# Fitting a minibinder to an aromatic and charged helical surface

The site on this four helix bundle protein from the Patescibacteria group posed a mixed chemical problem. Its helices displayed aromatic rings beside acidic and basic side chains, and its loops added more rings and several lysines. A binder for such a surface has to cover nonpolar atoms without stranding charged groups away from water or a partner.

Target sequence: MTYYKKPFTPKKPVRTFRDLEIYQKTIECAVLIAKHIAPALVKLKYPYAEKLADRSLAVPLLVAEAHSLRFADFALGVGYLEKAMASANKMVVYLEHAKGLYGAKLDAGLVDDIIGRYVLSRTKMFHLEKSWKRFRAEYADEAKGKGKGGFTY

Starting minibinder, 84 residues: MLTPKEKYERNYKRAREIAFRVMGRYYFSKEGEPTEEDQQALAEALLAEIGPAILEEVFRRAGVKSVEELTFRRFIDGLVAALA

Predicted starting complex, target first:
């Protein structure tokens, strides 16, 4: 085993929601949308431009709320993470709809890049949920006492 | 002076607290499939908590080759045994 062959200092642990890649990437998407996509869609009179912009910020907000509740209320925390995944999918729908309506009048390269970031982030949110549930299941299994009952004196 | 049962309970409580903090932090942050870097990061976090000698004993007693095989229960049981 190589885990203690080297001098070692802890790597930066994930301590807050801000350290999650799904937060970092989706807040970046919200900024890009607010700066470049939403203003262009307003000029084009896209009827859902404001809803698109609002939903883009909702994604990282839901991620942050889910992470904050992970210990205090696991079921609610998972619920917010699932809402974040659904909201990421809604962003893909809005952006594909806008691209279909306006095509070359939008920065299609930026729109496609943002769509890809939401698709990837939704996948990462799914993996995060699986990891949370695995830990919770292992915690529940340990609490059933089989590990506790190993000492008989 | 602590009885054998009291020593076990103290060590179990400590092991569980370490497992919850370190392994919980890892699993609550895992956004993808495990990688070699992820395994190294978890091993490094455990090393920082319990030191190399005890961590080696935990792996030996748990019978595992990597931290990905080290369930919450296996870690706790191995650590309690190593502290005994």
């Amino acid at each position: 085993m190589t885990y203690y062959k080297k001098p070692f200092t802890p790597k930066k642990p994930v301590r807050t929601f801000r350290d999650l890649e799904i937060y970092q990437k989706t807040i970046e998407c919200a900024v890009l949308i607010a700066k470049h996509i939403a203003p262009a869609l307003v000029k084009l009179k896209y009827p859902y431009a404001e809803k698109l912009a609002d939903r883009s910020l909702a994604v990282p907000l839901l991620v942050a709320e889910a992470h904050s509740l992970r210990f205090a209320d696991f079921a609610l925390g998972v619920g917010y993470l699932e809402k974040a995944m659904a909201s990421a999918n809604k962003m893909v729908v809005y952006l594909e709809h806008a691209k279909g309506l306006y095509g070359a009048k939008l920065d299609a390269g930026l729109v496609d890049d943002i769509i890809g970031r939401y698709v990837l982030s939704r996948t990462k949110m799914f993996h995060l949920e699986k990891s949370w549930k695995r830990f919770r299941a292992e915690y529940a299994d340990e609490a059933k006492g089989k590990g506790k009952g190993g000492f008989t004196y | 002076m602590l009885t054998p049962k009291e020593k076990y309970e103290r060590n179990y409580k400590r092991a569980r607290e370490i497992a919850f903090r370190v392994m919980g932090r890892y699993y609550f942050s895992k956004e993808g499939e495990p990688t070699e870097e992820d395994q190294q990061a978890l091993a490094e976090a455990l090393l920082a908590e319990i030191g190399p000698a005890i961590l080696e004993e935990v792996f030996r007693r748990a019978g595992v080759k990597s931290v990905e095989e080290l369930t919450f229960r296996r870690f706790i049981d191995g650590l309690v045994a190593a502290l005994a």

All structures and effects on binding described here were computed, not measured. Each mutant was made from the best design so far, the incumbent, and ranked against it.

## The end of helix 1 and the adjoining loop

The first mutant combined lysine 30 to isoleucine with isoleucine 76 to valine, and its predicted binding was much stronger. In the binder's loop, either residue at position 30 only grazed the target's His127, Leu128 and Ser131. On helix 4, the smaller Val76 drew back from target Glu142, while binder Phe72 and Arg73 gained packing against target Glu138 and Glu142, respectively. Helix 4 may have settled more comfortably, but neither mutation was tested alone. Both were carried forward.

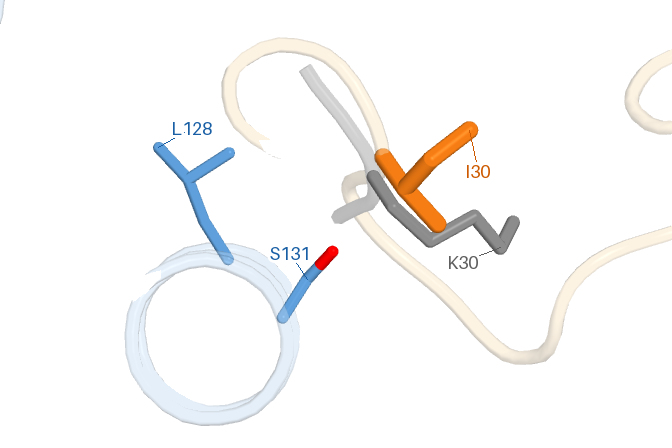
Lysine 30 to isoleucine beside target Leu128 and Ser131, with the old side chain in gray, the new one in orange and target residues in blue. Here and below, any dashes link polar atoms that lie close in one sampled model; the discussion ignores those that don't recur across predictions.

Changing methionine 23 to phenylalanine left predicted binding about the same. The new ring on helix 1 rested against target Phe135, which methionine had hardly reached, and binder Tyr27 gained a hydrogen bond to target Glu138. The extra contact brought no clear advantage, and the incumbent stayed.

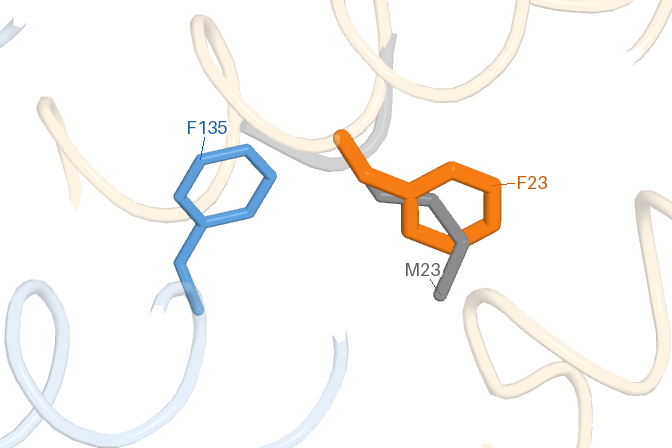
Methionine 23 to phenylalanine, shown with target Phe135.

Arginine 25 to lysine, paired with glutamate 33 to alanine, weakened predicted binding. Arg25 on helix 1 had brushed target Val14 and Phe71, whereas the lysine put its positive charge near target Arg15. In the loop, Ala33 kept a faint contact with target His127 but lost the one with Lys130. Charge repulsion was a plausible cost, although removing the glutamate could also have contributed.

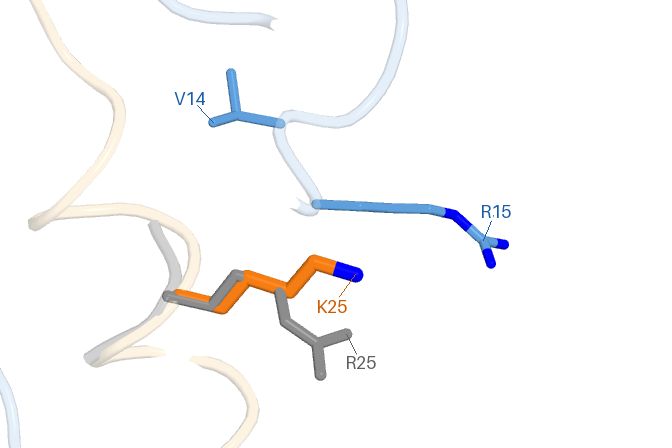
Arginine 25 to lysine, with target Val14 and Arg15.

## Helix 4 and the target's acidic stretch

With phenylalanine 72 to isoleucine, predicted binding became stronger. Both versions of this helix 4 residue lay against target Phe135, Glu138, Tyr139 and Glu142 and made a backbone hydrogen bond to Glu138. The differences arose elsewhere: binder Arg16 gained a hydrogen bond to the backbone of target Tyr139, binder Tyr27 gained one to target Glu138, and binder Leu47 met target Tyr4, while binder Gln40 left target Phe8. The smaller, branched side chain perhaps let its neighbours fit better. This mutant became the incumbent.

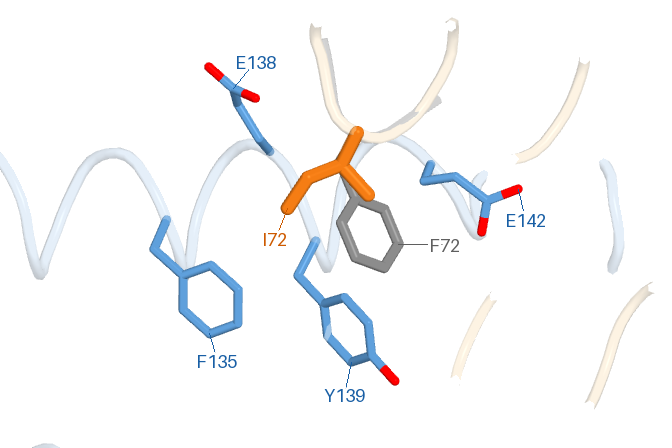
Phenylalanine 72 to isoleucine among target Phe135, Glu138, Tyr139 and Glu142.

Next door, arginine 73 to glutamine made predicted binding much weaker. The arginine had formed a salt bridge with target Asp141 and a hydrogen bond to its backbone, despite lying near the like charge of target Lys146. Shorter and neutral, glutamine kept only the packing against target Glu142. In this incumbent, the links to Asp141 appeared to be worth more than relief from the nearby positive charge.

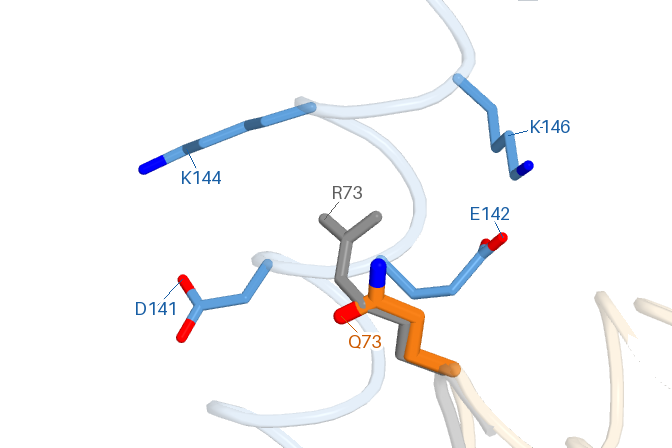
Arginine 73 to glutamine, with target Asp141, Glu142, Lys144 and Lys146.

## The aromatic patch and its surroundings

Phenylalanine 28 to leucine gave far weaker predicted binding. From the end of helix 1, Phe28 had nestled among target Arg70, Phe71, Phe74, Trp132 and Phe135, with its backbone hydrogen-bonded to Trp132. The mutant could not be placed reliably on the target, so its contacts were unknown. Leucine is also hydrophobic, which suggested that the patch called for the size and flat face of a ring.

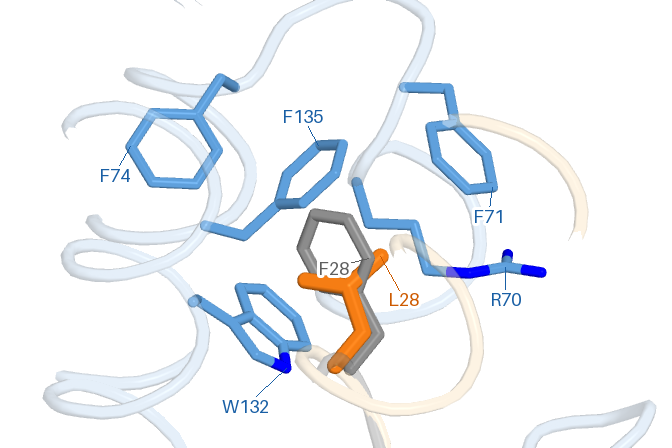
Phenylalanine 28 to leucine, overlaid on the incumbent's pose, with target Arg70, Phe71, Phe74, Trp132 and Phe135.

On helix 2, aspartate 38 to glutamate weakened predicted binding sharply. Asp38 had made a salt bridge with target Lys11, but the glutamate found no lasting partner. The charge was unchanged, so the extra methylene may have moved the carboxylate out of position. Even a conservative substitution can alter the geometry of an ion pair.

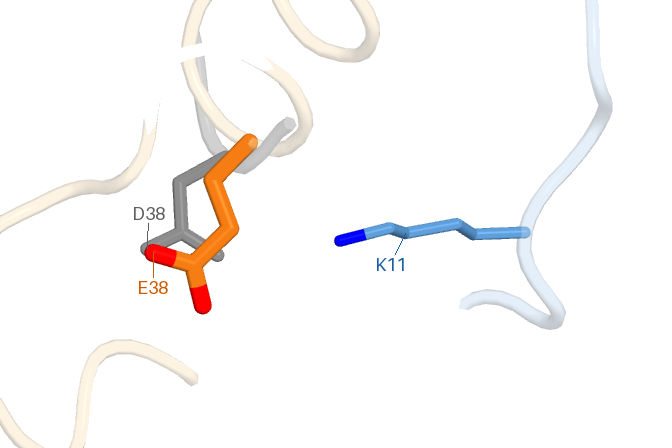
Aspartate 38 to glutamate, shown with target Lys11.

Tyrosine 27 to phenylalanine and phenylalanine 28 to methionine were made together, and predicted binding was much weaker. Binder Tyr27 had lain against target Arg134 and Phe135, hydrogen-bonding to Glu138 through its side chain and to Ser131 through its backbone. The mutant lacked both that tyrosine's hydroxyl and the neighbouring ring, and it yielded no trustworthy arrangement of the complex. The cost could not be divided between the two mutations.

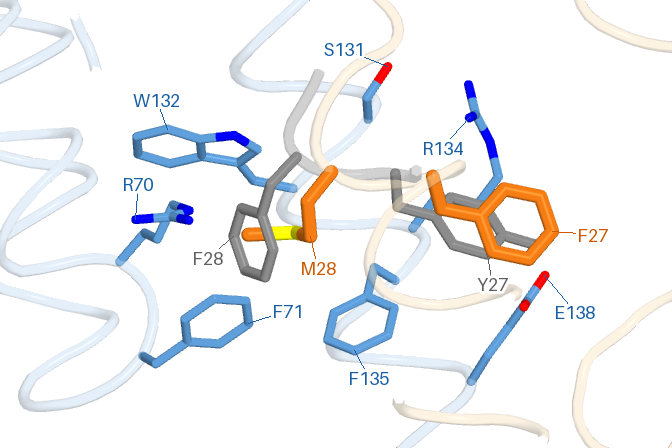
Tyrosine 27 to phenylalanine and phenylalanine 28 to methionine, with target residues including Phe71, Trp132, Phe135 and Glu138.

Near the start of helix 1, lysine 5 to phenylalanine made no real difference to predicted binding. The lysine had already leaned on target Phe151, and the ring kept that contact while adding target Lys148. Extra packing against this target loop seemed to count for little, and the mutation was not kept.

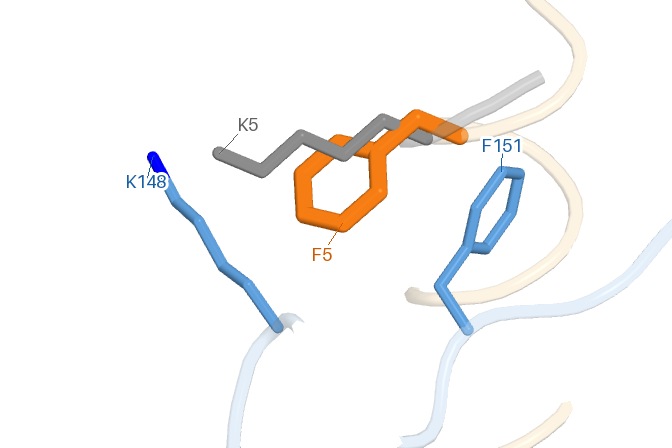
Binder lysine 5 to phenylalanine, with target Lys148 and Phe151.

After leucine 47 to tyrosine, predicted binding held roughly level. Leu47 on helix 2 had rested on target Tyr4, while the larger, more polar tyrosine made no persistent contact. Elsewhere, binder Tyr8 picked up target Gly149. Either the leucine's contact was minor or the new one offset its loss.

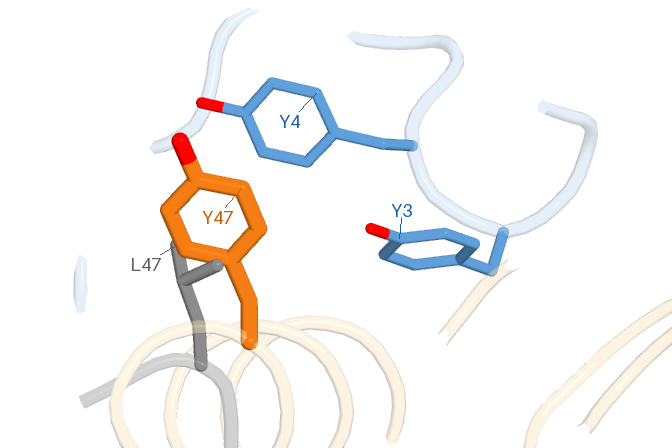
Leucine 47 to tyrosine, with target Tyr3 and Tyr4.

Back on helix 4, arginine 73 to tyrosine produced much weaker predicted binding. Like glutamine, tyrosine stayed against target Glu142 but gave up the salt bridge and hydrogen bond to Asp141. Binder Lys5 also lost its packing with target Phe151. In this background, a bulky neutral ring apparently could not stand in for arginine's charged tip.

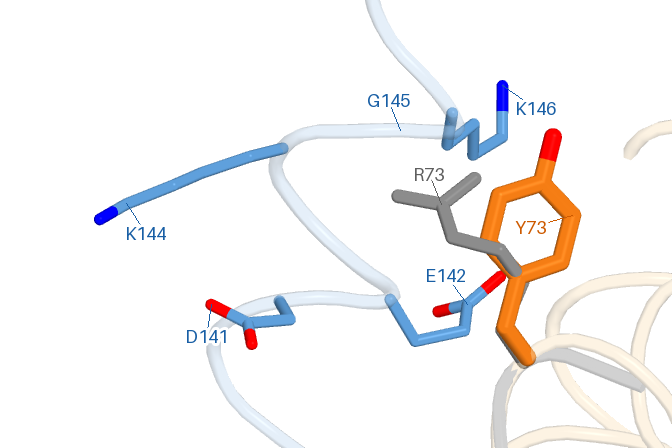
Arginine 73 to tyrosine, with target Asp141, Glu142, Lys144, Gly145 and Lys146.

Phenylalanine 59 to tyrosine, on helix 3, left predicted binding essentially unchanged. With the hydroxyl added, the ring no longer sat steadily on target Tyr3. Binder Leu47 also parted from target Tyr4, while binder Gln40 regained target Phe8. This again suggested some latitude in the contacts with the target's N-terminal tyrosines.

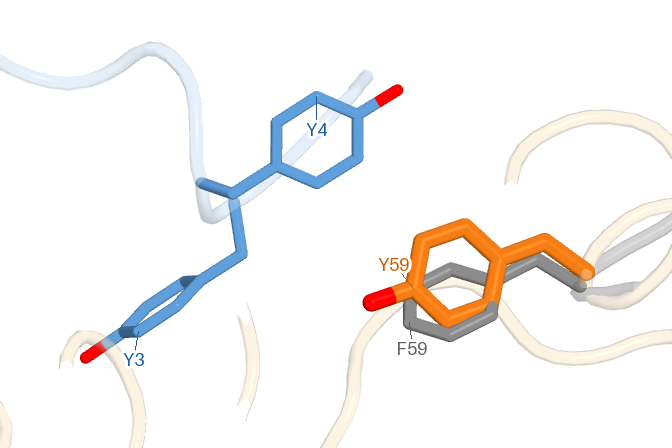
Phenylalanine 59 to tyrosine, with target Tyr3 and Tyr4.

A mutant carrying phenylalanine 28 to proline and isoleucine 30 to glutamate was predicted to bind far more weakly. No dependable model of its complex emerged. Proline removed the ring from the target's aromatic patch and, lacking an amide hydrogen, may have distorted the end of helix 1. Glutamate added a charge where Ile30 had skimmed target His127, Leu128 and Ser131. The earlier leucine result made position 28 a likely cause, without clearing position 30.

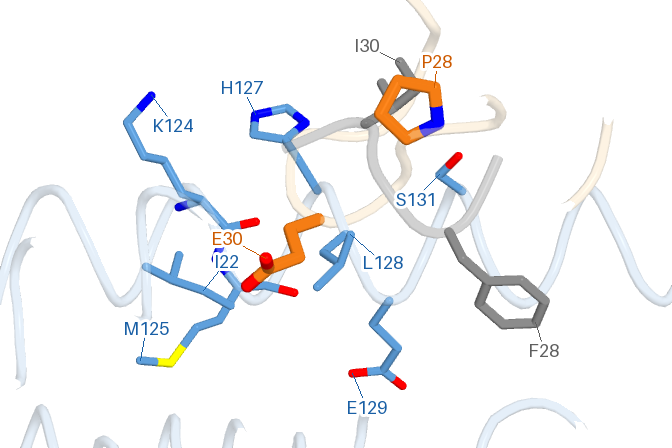
Phenylalanine 28 to proline and isoleucine 30 to glutamate, overlaid on the incumbent's pose, with target residues including Ile22, His127, Leu128 and Ser131.

Proline 4 to valine had no appreciable effect on predicted binding. At the start of helix 1, the proline had made only glancing contact with target Phe151, and valine made none that lasted. There was probably little to lose here, and the incumbent remained.

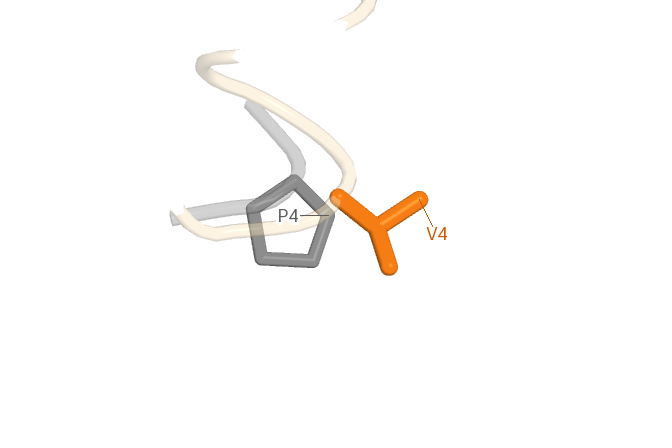
Proline 4 to valine, with no target residue near enough to be drawn.

## The faces of helices 1, 3 and 4

Arginine 25 to glycine strengthened predicted binding. The arginine had lightly touched target Val14, and glycine just reached target Phe71. Binder Arg16 gained a hydrogen bond from its own backbone to target Tyr139, while binder Thr71 lost contact with target Glu138. These small shifts did not clearly explain the gain, especially as glycine usually destabilizes a helix. Removing a long cation from the neighbourhood of target Arg15 may have helped, which would also fit the earlier mutant containing Lys25. Gly25 was carried forward.

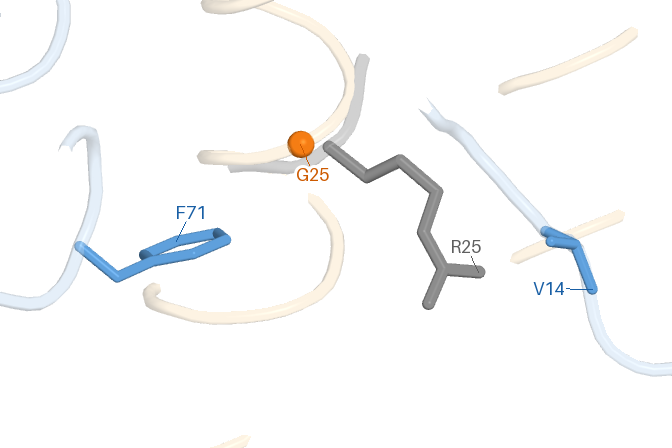
Arginine 25 to glycine, with target Val14 and Phe71.

When valine 67 to isoleucine was combined with valine 76 to tyrosine, predicted binding became much weaker. Loop position 67 lost a marginal contact with target Tyr3, and Tyr76 still lay against target Glu142. However, binder Tyr12 lost its packing with that glutamate, and binder Arg16 traded its backbone-mediated hydrogen bonds with target Tyr139 for a side-chain one. The large ring on helix 4 may have crowded this network, though its effect was not isolated.

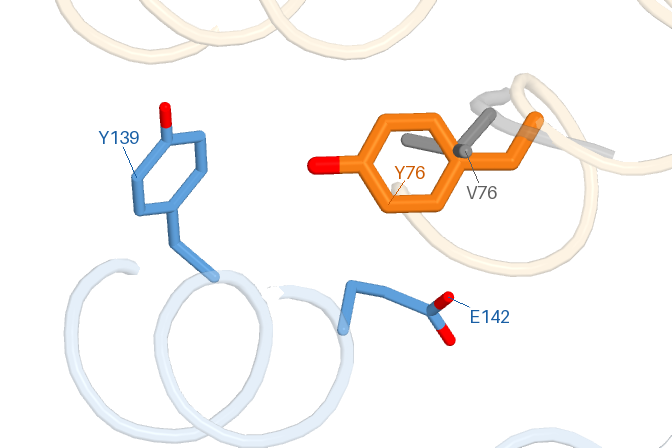
Valine 76 to tyrosine, with target Tyr139 and Glu142.

Arginine 73 to glutamine was then made in the incumbent containing Gly25, and predicted binding stayed about the same. As before, glutamine kept target Glu142 and lost both links to Asp141, so the local contacts did not explain why the earlier large penalty had gone. The value of the salt bridge seemed to depend on the rest of the design. Arg73 was retained.

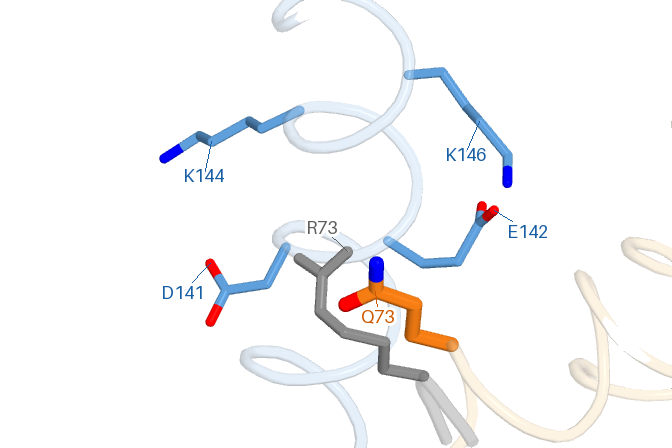
Arginine 73 to glutamine, shown beside target Asp141, Glu142, Lys144 and Lys146.

Glutamate 56 to isoleucine neither strengthened nor weakened predicted binding noticeably. Both side chains reached from helix 3 to target Tyr3, suggesting that this contact did not depend on charge. The incumbent was unchanged.

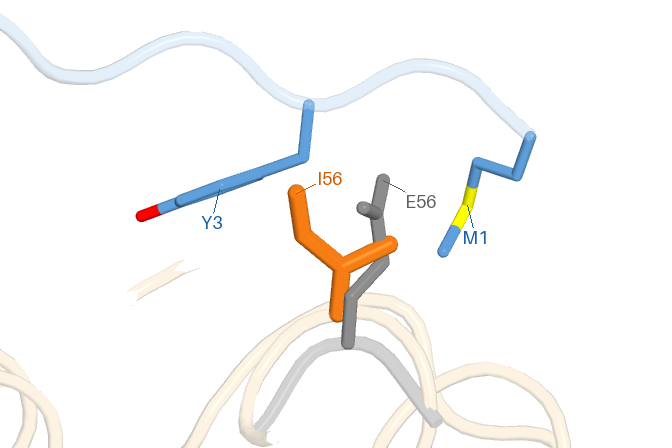
Glutamate 56 to isoleucine, with target Met1 and Tyr3.

Made alone, phenylalanine 28 to methionine led to much weaker predicted binding. Methionine still touched target Arg70, Phe71, Trp132 and Phe135 and kept the backbone hydrogen bond to Trp132, but it missed Phe74. Binder Arg16 again exchanged its backbone-mediated bonds with target Tyr139 for a side-chain one. New contacts from binder Ser29 and Asp38 to target Val14 and Lys11, respectively, did not compensate. A flexible chain presumably filled the patch less completely than a rigid ring.

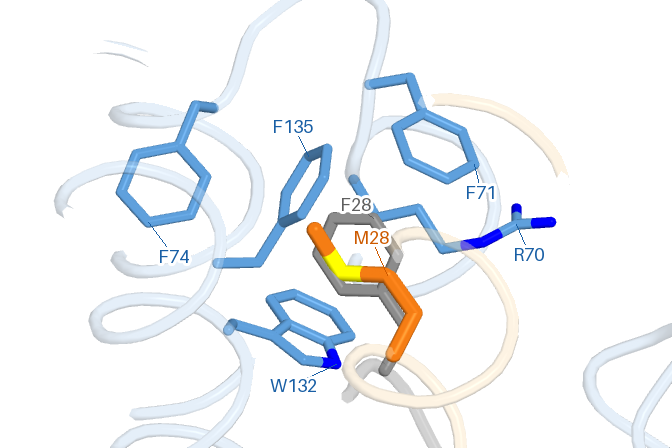
Phenylalanine 28 to methionine among target Arg70, Phe71, Phe74, Trp132 and Phe135.

## The whole interface

The best design of the series carried lysine 30 to isoleucine, isoleucine 76 to valine, phenylalanine 72 to isoleucine and arginine 25 to glycine. Its predicted binding was much stronger than that of the starting design, and its interface was modelled with confidence.

Final sequence: MLTPKEKYERNYKRAREIAFRVMGGYYFSIEGEPTEEDQQALAEALLAEIGPAILEEVFRRAGVKSVEELTIRRFVDGLVAALA

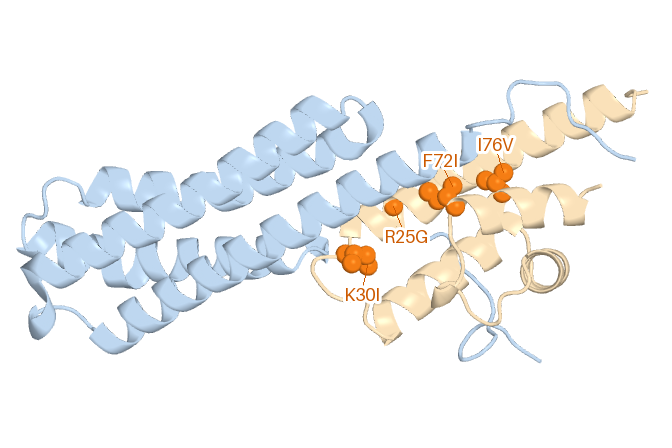
The final complex, with the target in pale blue, the binder in pale orange and the side chains that differ from the start as orange spheres.

The predictions most consistently favored phenylalanine at binder position 28, set against target Arg70, Phe71, Phe74, Trp132 and Phe135. Binder Phe20 and Tyr27 extended that aromatic contact, Arg16 engaged target Tyr139 and Glu142, and binder Glu31 hydrogen-bonded to the backbone of target Glu21 and Ile22, although none of these was mutated alone.

On the binder's helix 4, the predictions favored compact hydrophobic residues: isoleucine at 72 and valine at 76, the latter adopted together with isoleucine at loop position 30. Arginine at 73 was the safest partner for target Asp141, though glutamine matched it in one background. Glycine was preferred to arginine at binder position 25, and aspartate to glutamate at 38, even though the Asp38 salt bridge was absent from the final model. Binder positions 4, 5, 23, 47, 56 and 59 each tolerated the one alternative tried.

The choices to avoid, according to the predictions, were a nonaromatic residue at 28, a longer acid at 38 and tyrosine at 73. On the less certain evidence of paired mutations, they also argued against lysine at 25 and a bulky ring at 76.